Biochemist: Which surface of the target does this nanobody cover?

Structural biologist: It covers a helical face of Sedlin from Taphrinales, where hydrophobic side chains lie among acidic ones, along with the neighboring strands and a loop. All structures and binding outcomes here are computed predictions, not experimental measurements.

Biochemist: The target sequence is: MITLVGVIGRQDKPLYLKTYENERYSDARLIELAFAACDIFHERIETKARLNDSYFGRLIALEGILLFGSMSNTQIRFVIALQEKTVVINEGKVRHVLSRIQAEYTRAVMNPFHLARVDENGPIVSSNMDRAISQIVASWSHS

The starting nanobody is: DVQLVESGGGLVQPGGSLRLSCAASESISSISFMAWYRQGPGEQRELVAVISKGGGTWYADSVKGRFTISRDNAKNMVYLLMSNLRPEDTAVYYCNRGSGGPWGQGTQVTVSS

Here is the predicted structure of the unmutated complex.
Amino acid sequence: MITLVGVIGRQDKPLYLKTYENERYSDARLIELAFAACDIFHERIETKARLNDSYFGRLIALEGILLFGSMSNTQIRFVIALQEKTVVINEGKVRHVLSRIQAEYTRAVMNPFHLARVDENGPIVSSNMDRAISQIVASWSHS
Amino acid sequence: DVQLVESGGGLVQPGGSLRLSCAASESISSISFMAWYRQGPGEQRELVAVISKGGGTWYADSVKGRFTISRDNAKNMVYLLMSNLRPEDTAVYYCNRGSGGPWGQGTQVTVSS
Repeated sequence: MITLVGVIGRQDKPLYLKTYENERYSDARLIELAFAACDIFHERIETKARLNDSYFGRLIALEGILLFGSMSNTQIRFVIALQEKTVVINEGKVRHVLSRIQAEYTRAVMNPFHLARVDENGPIVSSNMDRAISQIVASWSHS
Repeated sequence: DVQLVESGGGLVQPGGSLRLSCAASESISSISFMAWYRQGPGEQRELVAVISKGGGTWYADSVKGRFTISRDNAKNMVYLLMSNLRPEDTAVYYCNRGSGGPWGQGTQVTVSS
């Protein structure tokens, strides 16, 4: 099940960071892992040739939790945390979820009320985004 | 490994300000993130603020808008500037480079009239 969704802006700024019900890890631990994932992103960007694929795959595998990530052409990073019993995951499903989260981020930041209410690098405060992300998270469990 | 020493705590009146310091024994410039935690009387330790290597920050809702985390890589220091302090901020404050590491003695902050 998905236990965290993160949208990380330039300079590691968390534009959206939400935890979901889980039985194994505190919200604090999930937030720490999201910040640890930022370092993994930086390391992989520096060590890879330029790729056209936005998907970074598995960033962290630890103690029944997996973190997966992707990055937009504008260098916005997307992270999910999965509480799973095994390390074997359908990565096609992960790619799809990350692309849906990116689409919801794009809708949120293209909204004129967002631009008028926060600076360009500020946190996203959007009930529409919260609702859409919650639906994406719920759909993981029903699939 | 990296040893961290907290200081700057004390007794302060409600509405006051205090700056906590965290001195590292080694360079912090390569450490992926640094964080402040606190533990009040009879409570579990909670995450208060995080600062990443890239300078991104996160704050717990209970302190958002009142506390500011910063780092000075040249001095190997991490800071927590606390403003508009409330009695519920009374706790021992700890800095750490992530969960699960050894904890220092912390620094006591007491907010009382």

Numbering runs sequentially along each chain, with no antibody scheme. Each step mutates the incumbent, the best design so far. What does V50→F in CDR2 do?

Structural biologist: Predicted binding is much weaker. The binder's V50 rests against target F35, and with phenylalanine there, no reliable binding pose emerges. The space beside the target's ring is probably too tight for a second ring.

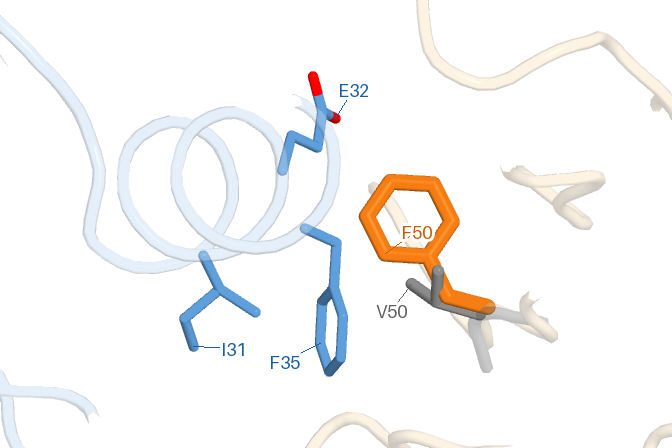
V50→F is shown with the old side chain in gray, the new one in orange, and target I31, E32 and F35 in blue. These views use one predicted model apiece and draw its polar contacts as dashes; the description keeps to bonds found in a majority of the models.

Biochemist: What about G55→H, G56→L and W58→V, all in CDR2?

Structural biologist: The set is computed to be highly unfavorable, and the nanobody cannot be placed with confidence. Originally, G55 grazes target Q11, G56 makes a backbone-to-backbone hydrogen bond with it, and W58 covers target L17, I31 and F35. Valine probably cannot span that hydrophobic patch, though replacing either glycine could also matter.

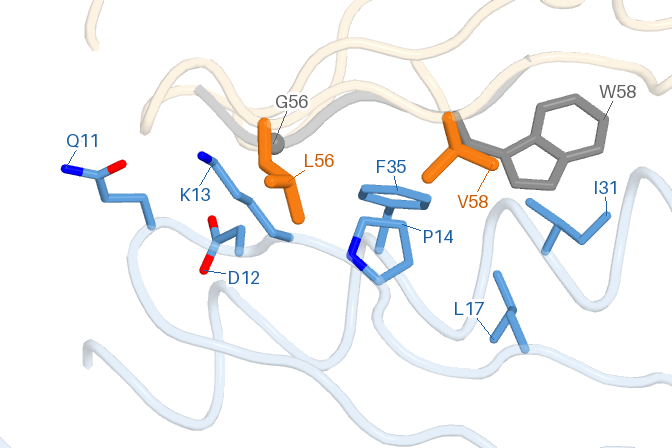
W58→V and G56→L are laid onto the earlier pose, near target Q11, L17, I31 and F35.

Biochemist: And F33→K in CDR1 with G98→R in CDR3?

Structural biologist: Predicted binding is far weaker. Like F33, K33 lies against target E32 and F35, and it adds a backbone hydrogen bond to target D39. R98 only brushes target E32, as the glycine does. Positive charge might seem to suit this acidic surface, but it may be a poor trade for aromatic packing.

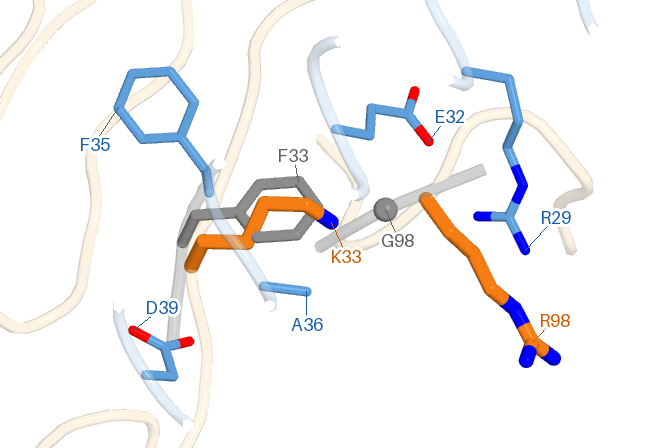
F33→K and G98→R appear with target R29, E32, F35, A36 and D39.

Biochemist: How do F33→M, G54→Q and G55→P fare?

Structural biologist: They are computed to be strongly unfavorable. M33 keeps the contact with target E32 but loses target F35. Q54 trades glycine's backbone hydrogen bond to target D12 for packing against target Q11, D12 and H42, while position 55 stays peripheral. The binder's S99 also loses its hydrogen bonds to target E32. No single mutation can take the blame.

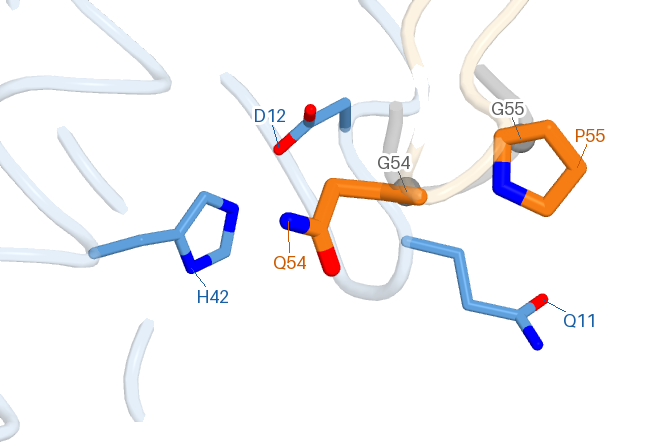
G54→Q and G55→P are shown beside target Q11, D12 and H42.

Biochemist: What happens with F33→I and S52→T?

Structural biologist: Predicted binding is much weaker, with no dependable pose. In the incumbent, F33 and S52 both touch target F35, and S52 hydrogen-bonds to target D12. Both replacements branch close to the backbone, which may crowd these contacts.

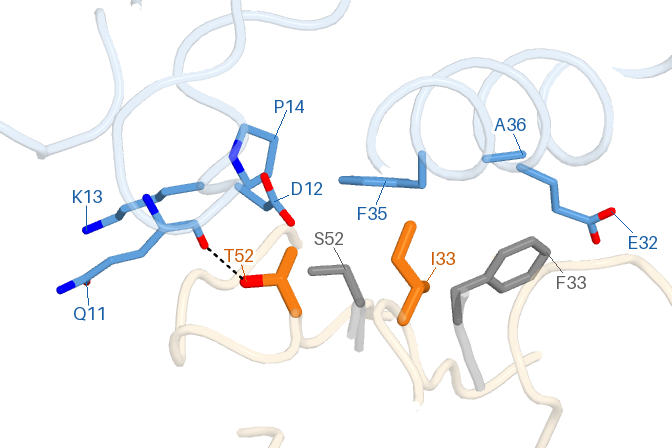
S52→T and F33→I are drawn near target D12, E32 and F35.

Biochemist: Suppose the step is W58→E, G98→H and S99→H.

Structural biologist: That is computed to be very unfavorable, and the pose is uncertain. Glutamate replaces the large ring covering target L17, I31 and F35, and burying a charge there would probably be costly. The CDR3 mutations may contribute, since G98 skims target E32 and S99 hydrogen-bonds to it.

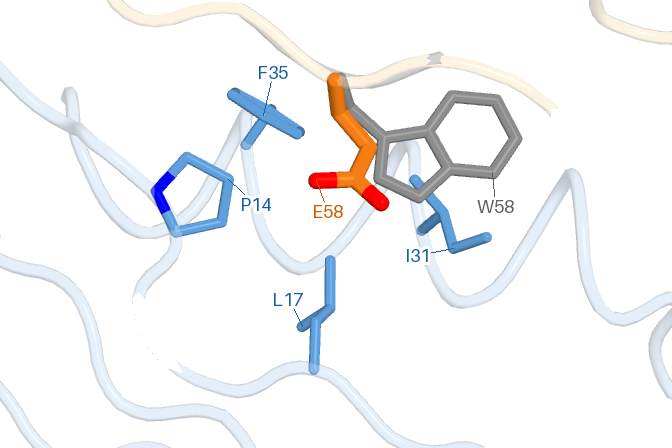
W58→E is laid onto the earlier pose beside target P14, L17, I31 and F35.

Biochemist: What does G56→D do alone?

Structural biologist: It makes predicted binding far weaker and leaves no trustworthy pose. G56 pairs its backbone with that of target Q11. Such a close approach may need glycine's small size or flexibility, and aspartate could also be repelled by target D12. The starting design is still the incumbent.

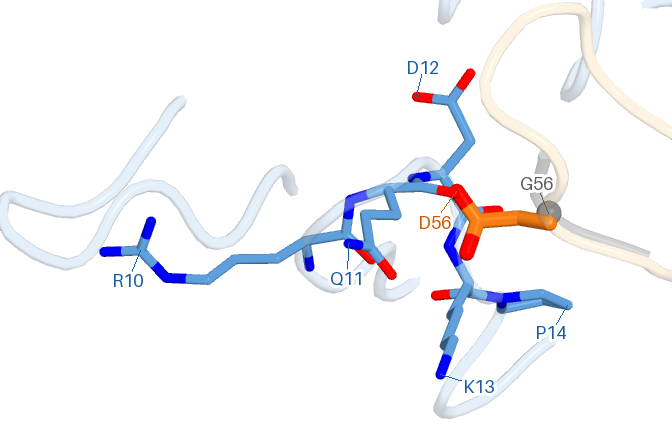
G56→D is laid onto the earlier pose beside target residues R10 through P14.

Biochemist: How about S32→K in CDR1 with V50→P?

Structural biologist: Predicted binding is stronger, and both mutations enter the incumbent. K32 touches target D39 more lightly than serine does, and P50 keeps valine's contact with target F35. The binder's F33 gains a backbone hydrogen bond to target D39, while S99 loses its bonds to target E32. Compact proline may fit the limited space, and lysine may suit the acidic surroundings, but their effects cannot be separated.

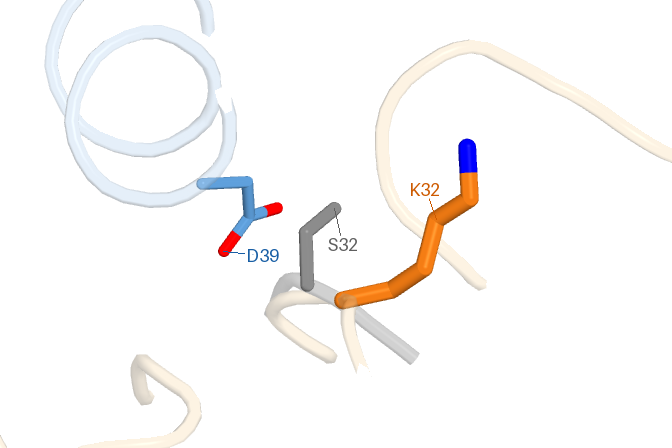
S32→K is shown next to target D39.

Biochemist: From there, what do F33→I, P50→V and W58→Y give?

Structural biologist: They are computed to be highly unfavorable, and the nanobody shifts. I33 now meets target I31 and F35, V50 leaves target F35, and Y58 lies along target P14 through L17 and against P123. K32 gains salt bridges to target D12 and D39, but the binder's framework suffers: Y37 loses target E32, and L47 loses target A28. The new contacts apparently cannot replace the original fit.

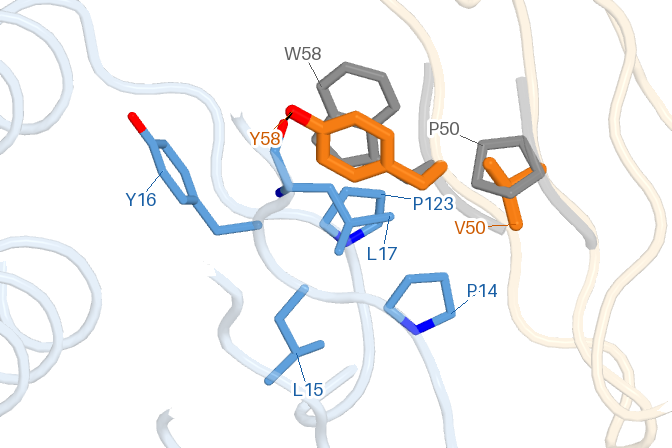
W58→Y and P50→V are shown near target P14, Y16, L17 and P123, with the old binder laid onto the new pose.

Biochemist: And P50→R, I51→P and G55→N?

Structural biologist: Predicted binding is much weaker, without a reliable pose. In the incumbent, P50 sits against target F35, while I51 and G55 make only glancing contacts. Arginine may be too long and polar for that spot, and proline at 51 could distort the backbone supporting CDR2.

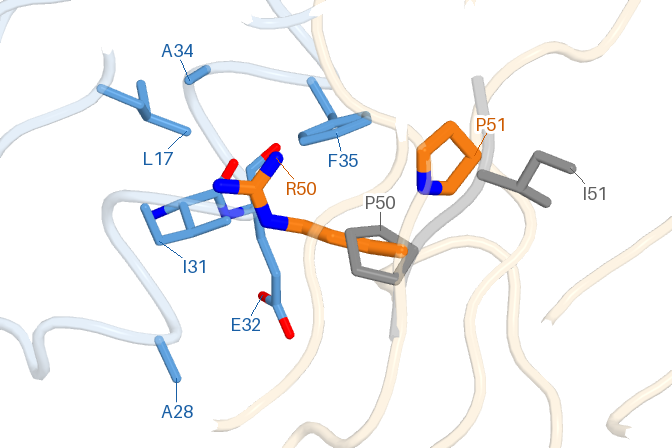
P50→R and I51→P are laid onto the earlier pose near target I31, E32 and F35.

Biochemist: What comes of F33→L with S52→Y?

Structural biologist: The pair is computed to be strongly unfavorable, and no convincing complex emerges. F33 normally spans target E32, F35 and A36, with S52 tucked against target D12 and F35. Tyrosine plausibly overfills serine's space, although losing the ring at 33 may count too.

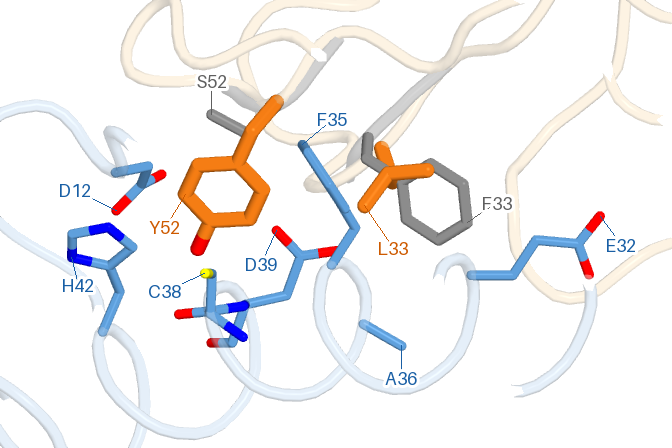
F33→L and S52→Y are laid onto the earlier pose near target D12, E32, F35 and D39.

Biochemist: What about the binder's I31→Y, with P50→F and G55→N?

Structural biologist: Predicted binding is far weaker, and the placement is again uncertain. The binder's I31 has no consistent target contact and G55 hardly reaches target Q11, whereas P50 presses on target F35. Crowding at 50 is the likeliest explanation, since phenylalanine there is also unfavorable alone.

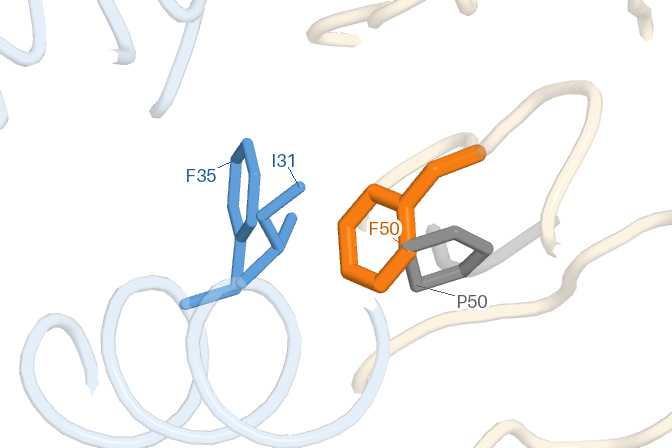
P50→F appears beside target I31 and F35.

Biochemist: How does G54→M fare by itself?

Structural biologist: It is computed to be favorable and joins the incumbent. Glycine's backbone hydrogen bond to target D12 gives way to packing against target Q11, D12 and H42. The flexible side chain probably covers surface that glycine leaves open. Glutamine reaches the same residues in the earlier step, so that poor result may reflect its polarity or the accompanying mutations.

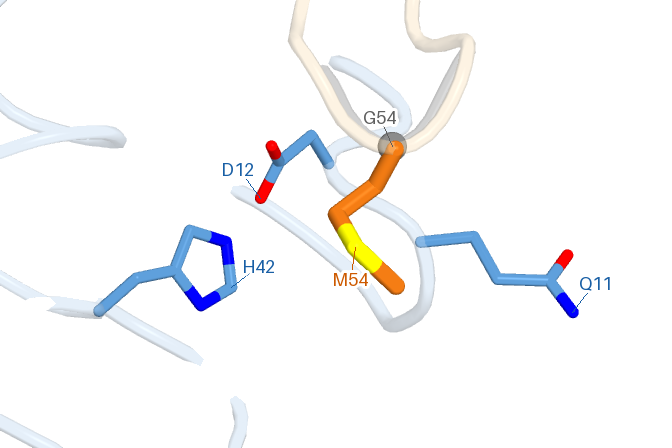
G54→M is shown with target Q11, D12 and H42.

Biochemist: And M54→L at the same position?

Structural biologist: Predicted binding is essentially unchanged, so methionine stays. Leucine also lies against target Q11, D12 and H42, suggesting that this site accepts hydrophobic side chains of similar size but different shape.

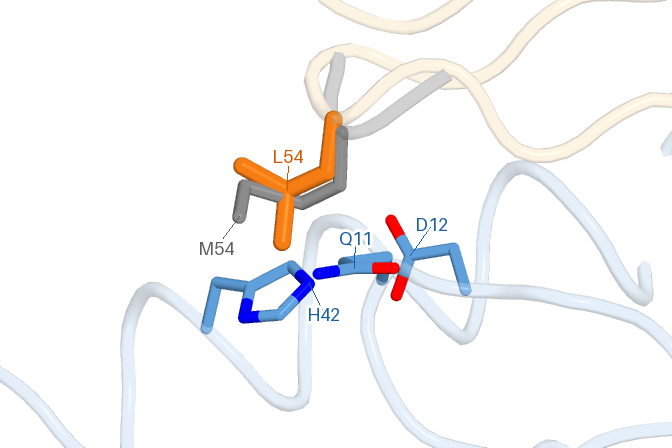
M54→L is shown with target Q11, D12 and H42.

Biochemist: What do I51→F and S52→T do?

Structural biologist: They make predicted binding much weaker, with no dependable pose. I51 scarcely touches target F35, so a ring there might instead disturb the nanobody's own packing. Threonine keeps a hydroxyl but adds a methyl where S52 meets target D12 and F35. Both steps containing it fare badly, though neither isolates it.

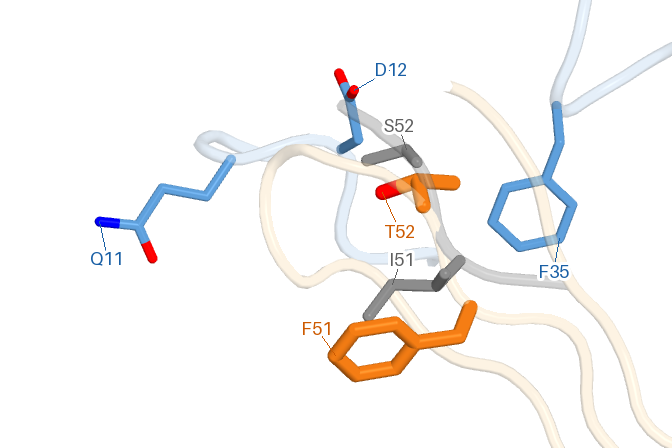
S52→T and I51→F appear with target Q11, D12 and F35.

Biochemist: How about F33→L with T57→V?

Structural biologist: That is computed to be very unfavorable. L33 keeps phenylalanine's partners, and V57, like threonine, only grazes target P14 and F35. The binder's K53 gains a backbone hydrogen bond to target D39, but L47, S52 and M54 lose their packing against target I31, F35 and Q11, respectively. The contacts at the mutated positions do not explain the drop, and the wider interface may loosen.

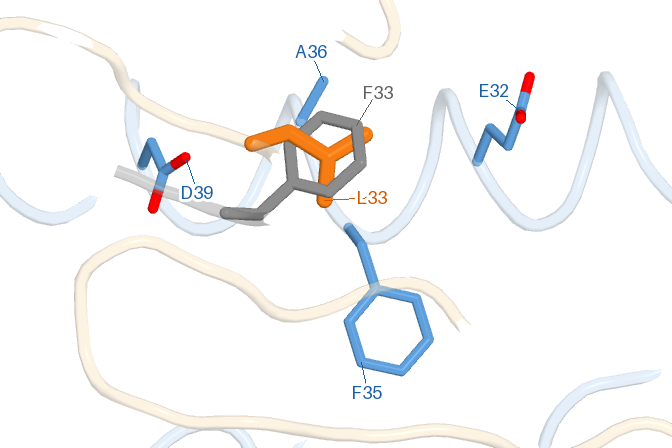
F33→L is drawn with target E32, F35, A36 and D39.

Biochemist: And I51→V with S99→N?

Structural biologist: The pair is computed to be about neutral, and the incumbent stays. Either side chain at 51 just brushes target F35, and N99 loses only serine's faint contact with target R29. Neither position seems to contribute much directly in this design.

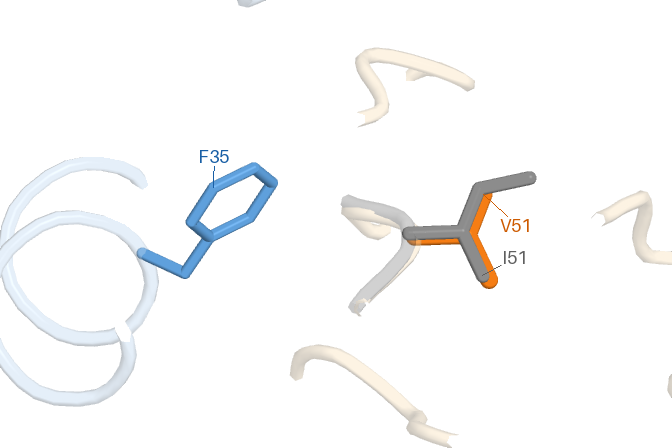
I51→V is shown beside target F35.

Biochemist: What happens with the binder's I31→N, S52→A and G98→N?

Structural biologist: Predicted binding is stronger, and all three are kept. N31 gains a light touch on target D39, and N98, like glycine, skims target R29 and E32. A52 gives up serine's hydrogen bond but still nestles against target D12 and F35, so the hydroxyl appears dispensable here. The binder's K53 takes over from M54 against target H42, M54 gains a backbone hydrogen bond to target D12, and S99 again bonds to target E32. The benefit may come from this subtle resettling, and no one mutation can be credited.

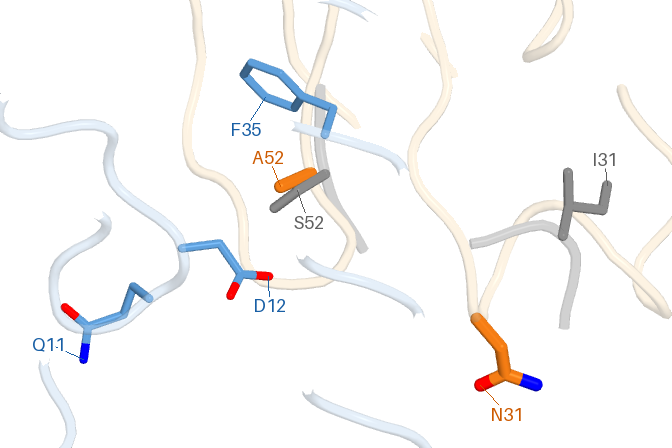
S52→A and I31→N are shown with target Q11, D12 and F35.

Biochemist: Which design is best overall?

Structural biologist: The one carrying I31→N, S32→K, V50→P, S52→A, G54→M and G98→N, whose predicted binding is far stronger than the starting design's, with a confidently modelled interface.

Its sequence is: DVQLVESGGGLVQPGGSLRLSCAASESISSNKFMAWYRQGPGEQRELVAPIAKMGGTWYADSVKGRFTISRDNAKNMVYLLMSNLRPEDTAVYYCNRNSGGPWGQGTQVTVSS

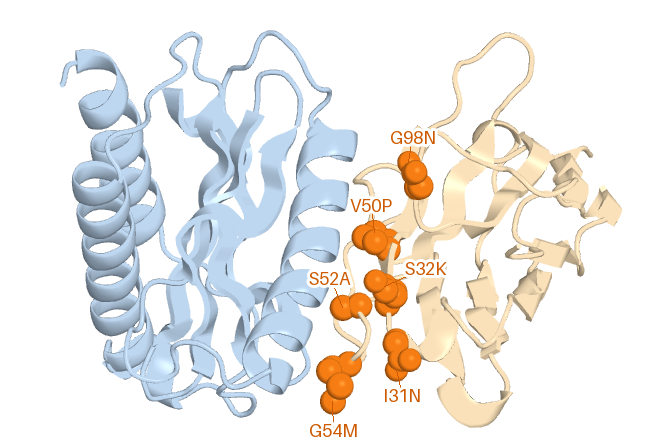
The whole final complex shows the target in pale blue and the binder in pale orange, with side chains that differ from the start as orange spheres.

Biochemist: So what does this target want from a binder?

Structural biologist: The predictions favor surrounding target F35 with the aromatic F33 and W58 and with compact residues at 50 and 52, such as proline and alanine. W58 and framework L47 extend that cover over target L17, A28 and I31. They also favor glycine at 56 for backbone pairing with target Q11, and methionine or leucine at 54 beside target Q11 and D12.

Around this core, polar and basic side chains meet the target's acids. In the final model, the binder's Y37 and S99 hydrogen-bond to target E32, while K32, K53 and R97 form salt bridges with target E43, E46 and D39, respectively.

The predictions disfavor phenylalanine at 50 and aspartate at 56 most clearly. On the less direct evidence of combined mutations, they also argue against replacing F33 or W58, or putting anything larger than serine at 52.